A nanobody against a helical face of a Ruegeria histidine kinase

This site asks a binder to cover a shallow hydrophobic surface while accommodating the polar groups in and around it. The target, a histidine kinase from Ruegeria or possibly one domain of it, presents leucines, alanines, a valine and a methionine on its helices, with serines among them and charged residues at the margins.

Target sequence: MATENTMTRDQMQSEALVIKSLLNATMALRNAPDPNDEAILLIEMAHQRSAKLNAALDAVNSQPSAT

Starting nanobody: QVQLVESGGGLAKPGGSLRLSCVATGTDLKIFFGGWYRQAPGKDRELVAEIYSYGKANYADSVKGRFTISRDDAKNAVYLQMSDLKSEDTAVYYCNIFIRIPTPGGYYFSAYWGQGTRVTVSS

Computed backbone of the complex, before any changes:
Amino acid sequence: MATENTMTRDQMQSEALVIKSLLNATMALRNAPDPNDEAILLIEMAHQRSAKLNAALDAVNSQPSAT
Amino acid sequence: QVQLVESGGGLAKPGGSLRLSCVATGTDLKIFFGGWYRQAPGKDRELVAEIYSYGKANYADSVKGRFTISRDDAKNAVYLQMSDLKSEDTAVYYCNIFIRIPTPGGYYFSAYWGQGTRVTVSS
């Protein structure tokens, strides 16, 4: 209950891959003829997912006696 | 509700070919971008190829020149043509698809993983 983080090591690794995928998609738009709202939304999604991943890592470090 | 159906895996010999398919089904959905990942036993999942809006693609170095990713937006599908297969290509392959979800005033993206399809390359 104190740690509502449900991410396992494998889930965190998959999350890191999703974040990289979002940033790669953003970089692909760099060469588009008309940069658009999609780049902003991709960055926002990557930022939110990165914040969640960081919180999951903090929860691992905060666990009593296990760390 | 969105479902990803992966197909095309199986057994191949070195130098052979396979074509993986990932079809997104559901009501009122459009694929924004997607790709294929793979996970060999005892290894972390890794990118194989991605295809973005406007048709650009990105490949892992280990598959460049051998694999080709493509998409069919009418079928909501992403494909991976694998050629010149090698034993190191043996893995479970997963598609990862980002779908555009409409909202009042805009849209957001939602990401989905397939269940995986096994590819085995052995002599």

Every structure and outcome here comes from prediction, and none from experiment. Numbering runs sequentially along each chain, not by an antibody scheme. Substituted residues always belong to the binder, and the residues they touch belong to the target.

Initially, the binder's Phe32, Phe33 and Phe98 cover the hydrophobic middle, Tyr52 and Tyr54 lie toward one end, and framework residues reach the target's Arg9, Gln13 and Leu17. This is the first working design, the best so far, against which a mutant is compared.

Phe98→Leu/Tyr107→Met changes two CDR3 aromatics, the first resting on Val18, Ser21, Leu22 and Met45, the second on Leu41. The mutant scores below the working design. It has no reliable docked position, perhaps because a ring was needed, though the pair cannot show which.

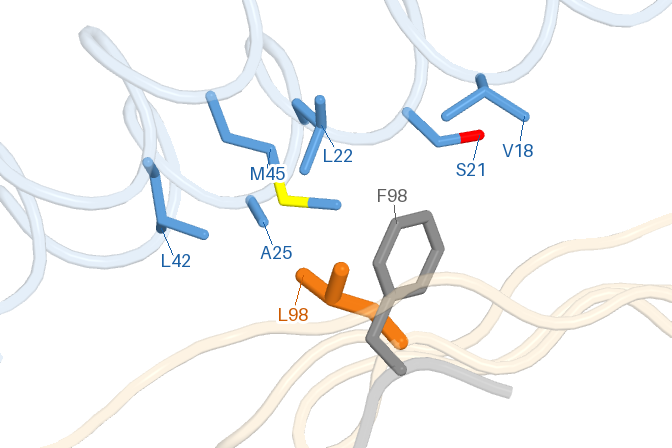
Phe98→Leu near the target's Val18, Leu22 and Met45, with the old side chain gray, the new one orange and target residues blue. In every panel, a dashed line is a polar contact in that particular model; the description keeps to bonds found in a majority of the models.

In Phe33→Tyr/Glu50→Asn/Tyr107→Phe, the original residues respectively cover Ser21, Leu22 and Ala25, hydrogen-bond to Ser21, and touch Leu41. Predicted binding is reduced. The placement becomes uncertain; burying a hydroxyl at 33 or shortening the hydrogen-bonding side chain at 50 could each be responsible.

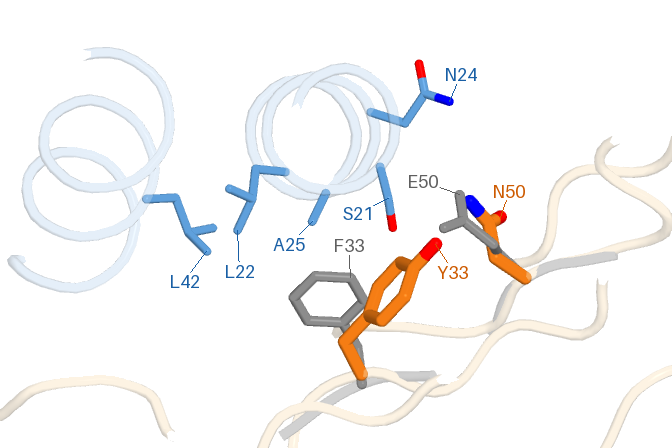
Phe33→Tyr/Glu50→Asn, overlaid on the earlier pose, near the target's Ser21, Leu22 and Ala25.

Lys56→His replaces a CDR2 residue that only grazes Ala28 and Asn31. It is predicted to be neutral and is not kept. Histidine makes no lasting contact, suggesting that this peripheral position contributes little.

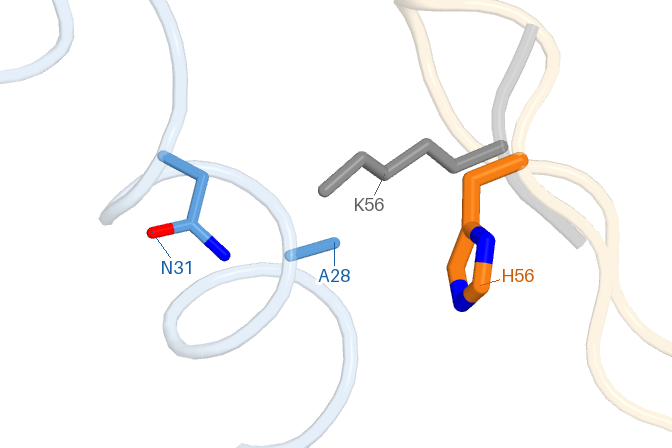
Lys56→His beside the target's Ala28 and Asn31.

Tyr107→Phe, now alone, removes the hydroxyl from the ring against Leu41. Predicted binding is unchanged, and tyrosine stays. Phenylalanine makes the same contact, so the earlier triple mutant probably suffered at 33 or 50.

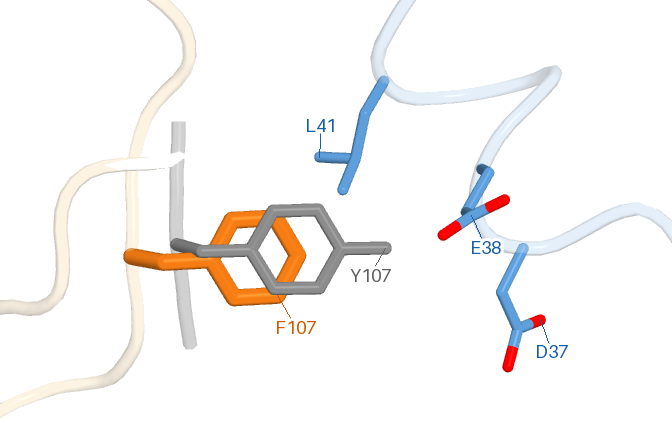
Tyr107→Phe near the target's Asp37, Glu38 and Leu41.

Tyr107→Arg/Phe109→Ile alters that ring again, along with its neighbor on Leu41, Leu42 and Met45. The result is a predicted gain, and this becomes the working design. Arg107 forms a salt bridge with the target's Asp37, while Ile109 keeps all three hydrophobic partners. A positive charge plausibly suits this acidic edge, but neither substitution is tested alone.

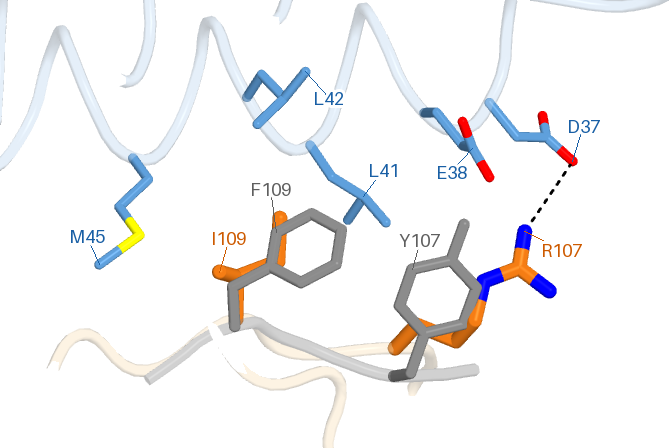
Tyr107→Arg/Phe109→Ile with the target's Asp37, Glu38, Leu41, Leu42 and Met45.

Phe98→Ile puts a branched side chain where the ring now meets Val18, Ser21 and Leu22. The mutant scores level with the working design and is set aside. Isoleucine only brushes Leu22, and the binder loses both Arg107's salt bridge and a hydrogen bond from its Tyr37 to Ser21. The contacts do not explain why this costs so little.

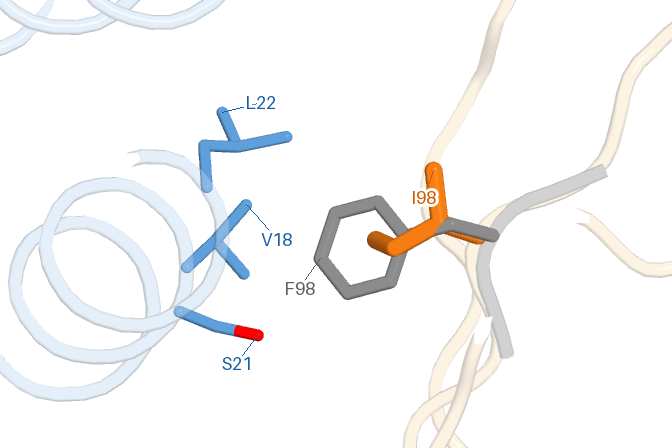
Phe98→Ile facing the target's Val18, Ser21 and Leu22.

Ser110→Ile enlarges a CDR3 residue with no persistent target contact. It is predicted to be strongly deleterious. No dependable complex emerges, and with no contact to lose, one possible cause is a disturbed loop conformation.

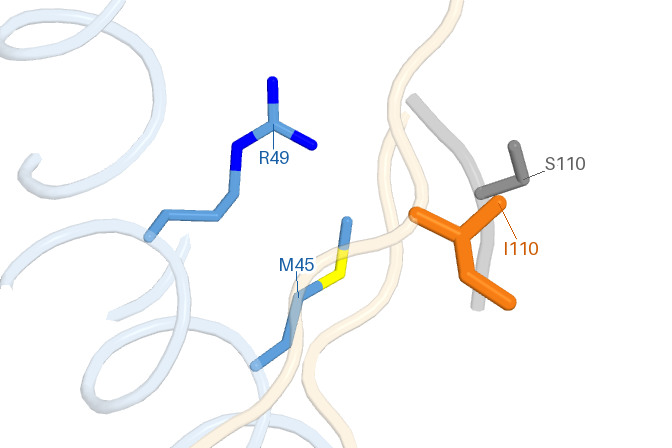
Ser110→Ile, overlaid on the earlier pose, near the target's Met45 and Arg49.

Phe32→Tyr adds a hydroxyl to the CDR1 ring lying against Glu38 and Leu42. This is expected to reduce affinity sharply. The model cannot settle on a binding mode, which suggests there is no room or hydrogen-bond partner for the extra polar group.

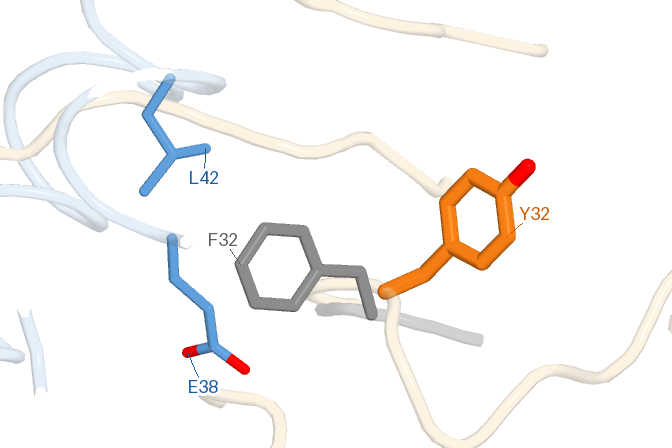
Phe32→Tyr, overlaid on the earlier pose, beside the target's Glu38 and Leu42.

Arg100→Ser truncates the CDR3 residue that pairs with Glu38. Predicted binding is essentially unchanged, and arginine is retained. Serine has no stable partner, and Arg107's bridge to Asp37 also disappears. These ion pairs may be worth little individually, as is common at solvent-exposed edges, which cautions against crediting Arg107 alone for the earlier gain.

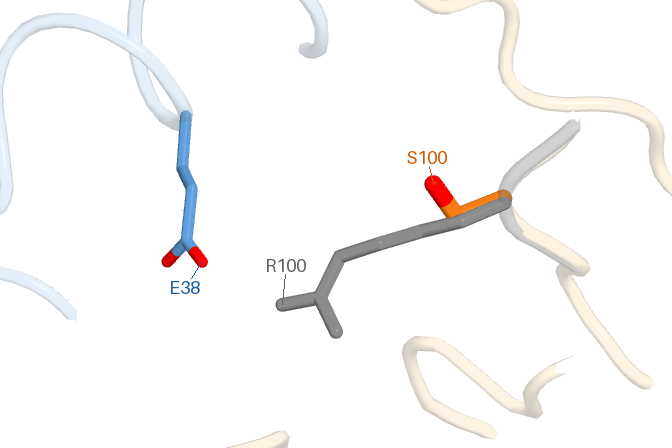
Arg100→Ser opposite the target's Glu38.

Ala111→Met lengthens a CDR3 side chain that scarcely reaches Val18 and Arg49. It is expected to enhance affinity and is carried forward. Methionine packs against Val18, and the binder's Phe98 regains Met45, although its Phe33 and Tyr37 lose contacts with Ser21 and its Trp113 leaves Ser14. The flexible chain probably fills space that alanine left empty.

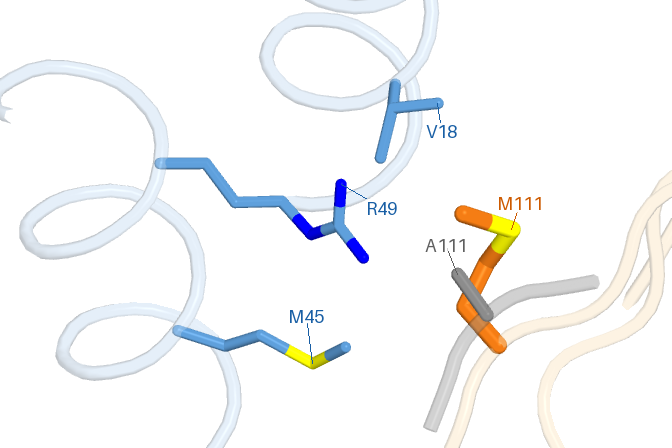
Ala111→Met among the target's Val18, Met45 and Arg49.

Tyr52→Ile/Ser53→Met/Met111→Ala replaces the CDR2 ring over Asn24, Ala25 and Ala28, enlarges a serine just touching Leu29, and reverses the substitution at Val18. The mutant scores far below the working design. Ile52 loses Asn24, Met53 finds no steady partner, and Ala111 no longer packs on Val18. Several contacts form elsewhere without compensating. The reversal likely explains part of the loss, with the CDR2 share unresolved.

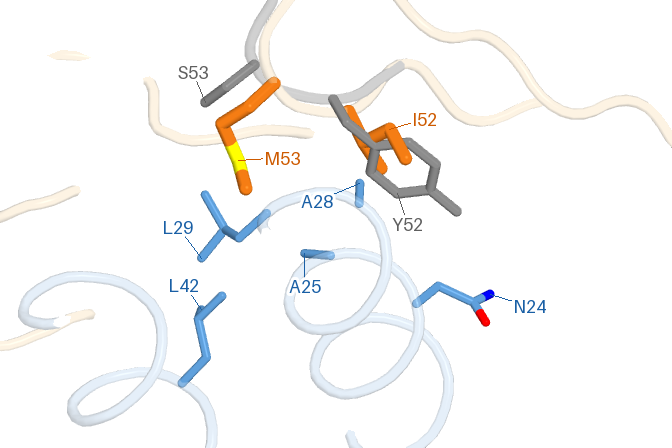
Tyr52→Ile/Ser53→Met near the target's Asn24, Ala25, Ala28 and Leu29.

Tyr52→Leu/Phe98→Leu exchanges that same CDR2 ring and the one over Val18, Ser21, Leu22 and Met45. A large predicted loss follows. The binder has no well-defined position, and either ring's removal could be the cause.

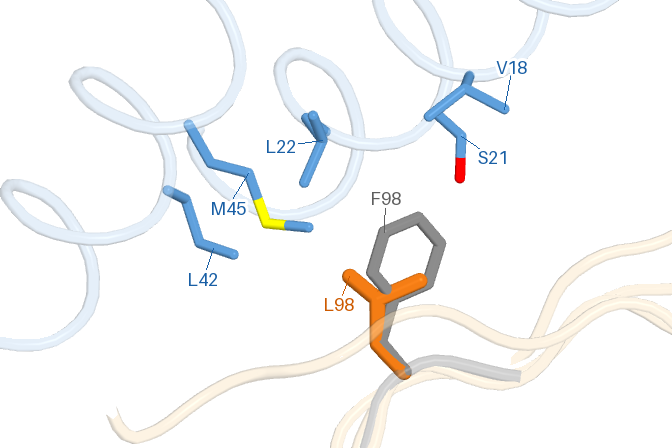
Phe98→Leu from the double mutant, overlaid on the earlier pose, near the target's Val18, Leu22 and Met45.

Phe98→Leu by itself isolates the change over Val18, Ser21, Leu22 and Met45. Predicted binding is greatly reduced, again without a trustworthy pose. This substitution could therefore account for both double mutants containing it. Since isoleucine was tolerated, albeit before Met111 arrived, the issue may be side-chain shape or local context more than aromaticity.

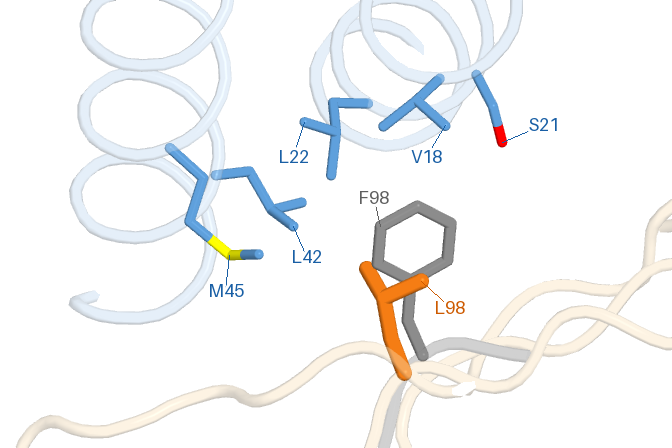
Phe98→Leu alone, with the target's Val18, Ser21, Leu22, Leu42 and Met45.

Lys30→Ser/Phe32→Leu/Tyr54→His changes a lysine with no regular contact, the ring now on Leu29, Glu38 and Leu42, and a tyrosine on the target's loop residues Ala32 and Pro33. The combination is predicted to be beneficial and becomes the working design. Ser30 remains free, Leu32 keeps only Leu42, His54 keeps Ala32, and the binder's Phe33 recovers Ser21. Smaller side chains may let the binder seat better, but the credit cannot be divided.

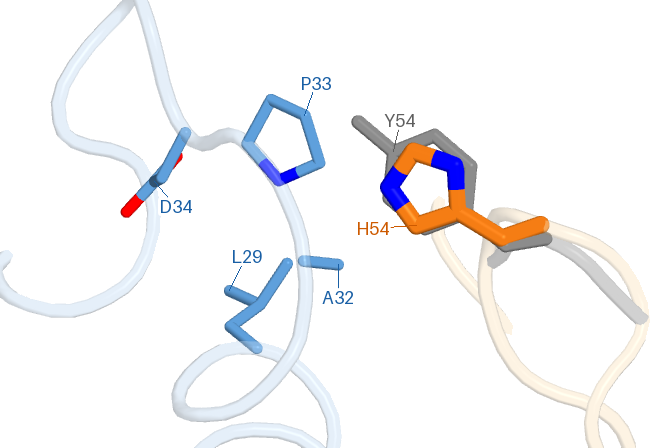
Tyr54→His near the target's Leu29, Ala32, Pro33 and Asp34.

Tyr52→Phe/His54→Gly/Thr103→Val involves the ring on Asn24, Ala25 and Ala28, the histidine on Ala32, and a CDR3 threonine without a steady contact. The mutant scores about the same and is not adopted. Phe52 preserves all three contacts, Gly54 and Val103 make none, and the binder's Glu50 switches its hydrogen bond from Ser21 to Asn24. Neither the hydroxyl at 52 nor the side chain at 54 appears essential.

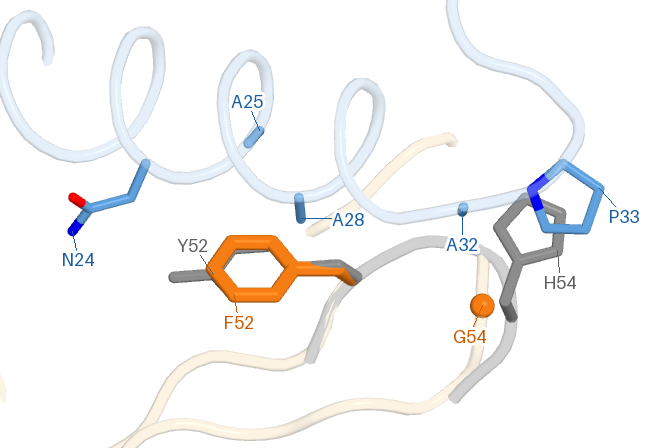
Tyr52→Phe/His54→Gly along the target's Asn24, Ala25, Ala28, Ala32 and Pro33.

Leu32→Phe/Phe33→Val/Ser53→Gly restores a ring where leucine touches Leu42, shrinks the one over Ser21, Leu22 and Ala25, and removes the side chain grazing Leu29. It is predicted to be severely deleterious, with no convincing docking. Earlier designs accommodated Phe32, so lost packing at 33 or added flexibility at 53 is more suspect.

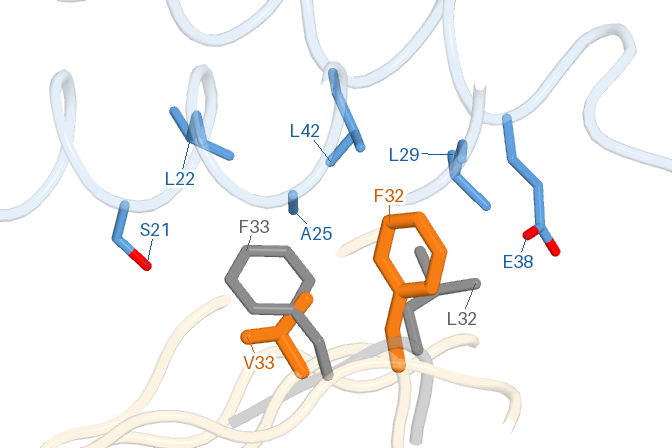
Leu32→Phe/Phe33→Val, overlaid on the earlier pose, near the target's Leu22, Ala25, Leu29 and Leu42.

Ser53→Pro changes only that serine at the edge of Leu29. Predicted binding is improved, and the substitution is kept. Proline packs against Leu29, and the binder's His54 gains a hydrogen bond to the backbone of the target's Pro33. The ring probably supplies compact nonpolar surface while holding CDR2 in a suitable conformation.

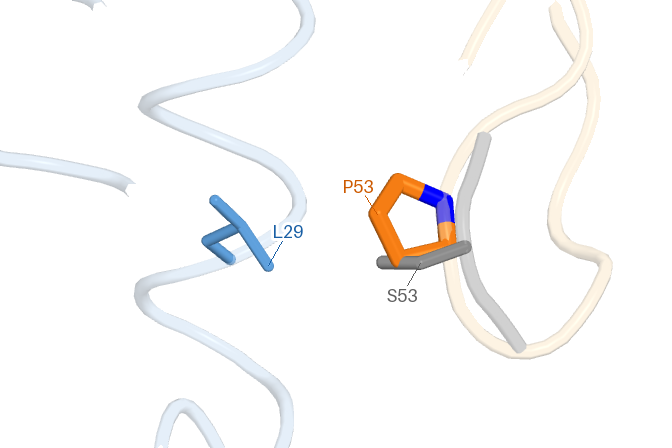
Ser53→Pro beside the target's Leu29.

This is the best design overall. It carries Lys30→Ser/Phe32→Leu/Ser53→Pro/Tyr54→His/Tyr107→Arg/Phe109→Ile/Ala111→Met and scores far above the start, with a confidently predicted interface in which Arg107 now joins Arg100 in pairing with the target's Glu38.

Final nanobody: QVQLVESGGGLAKPGGSLRLSCVATGTDLSILFGGWYRQAPGKDRELVAEIYPHGKANYADSVKGRFTISRDDAKNAVYLQMSDLKSEDTAVYYCNIFIRIPTPGGRYISMYWGQGTRVTVSS

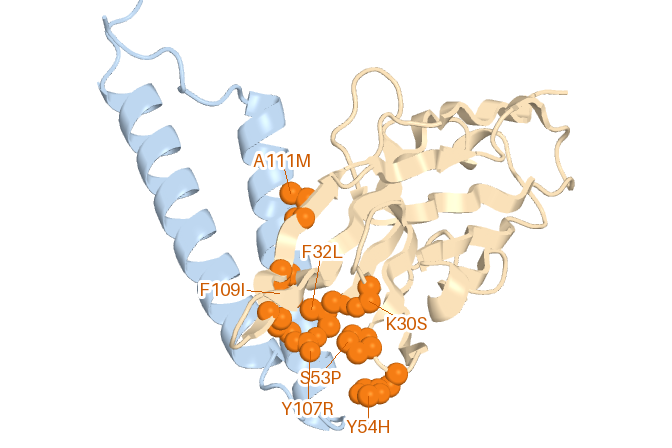
The final complex, with the target pale blue, the binder pale orange and side chains that differ from the start as orange spheres.

The predictions favor well-fitted hydrophobic cover for the target's Val18, Leu22, Ala25, Leu29, Leu41, Leu42 and Met45. On the binder, that means phenylalanine at 98, methionine at 111 and proline at 53, with nonpolar residues at 32 and 109. Phenylalanine at 33 and an aromatic ring at 52 are worth retaining, though neither was changed alone. Arginines at 100 and 107 complement the acidic edge, but their salt bridges seem less important than the packing. The binder's Glu50 offers a hydrogen bond to Ser21, and its framework contacts with Arg9, Gln13 and Leu17 persist untested. The clearest things to avoid are leucine at 98, tyrosine at 32 and isoleucine at 110, each of which alone brings a large predicted loss.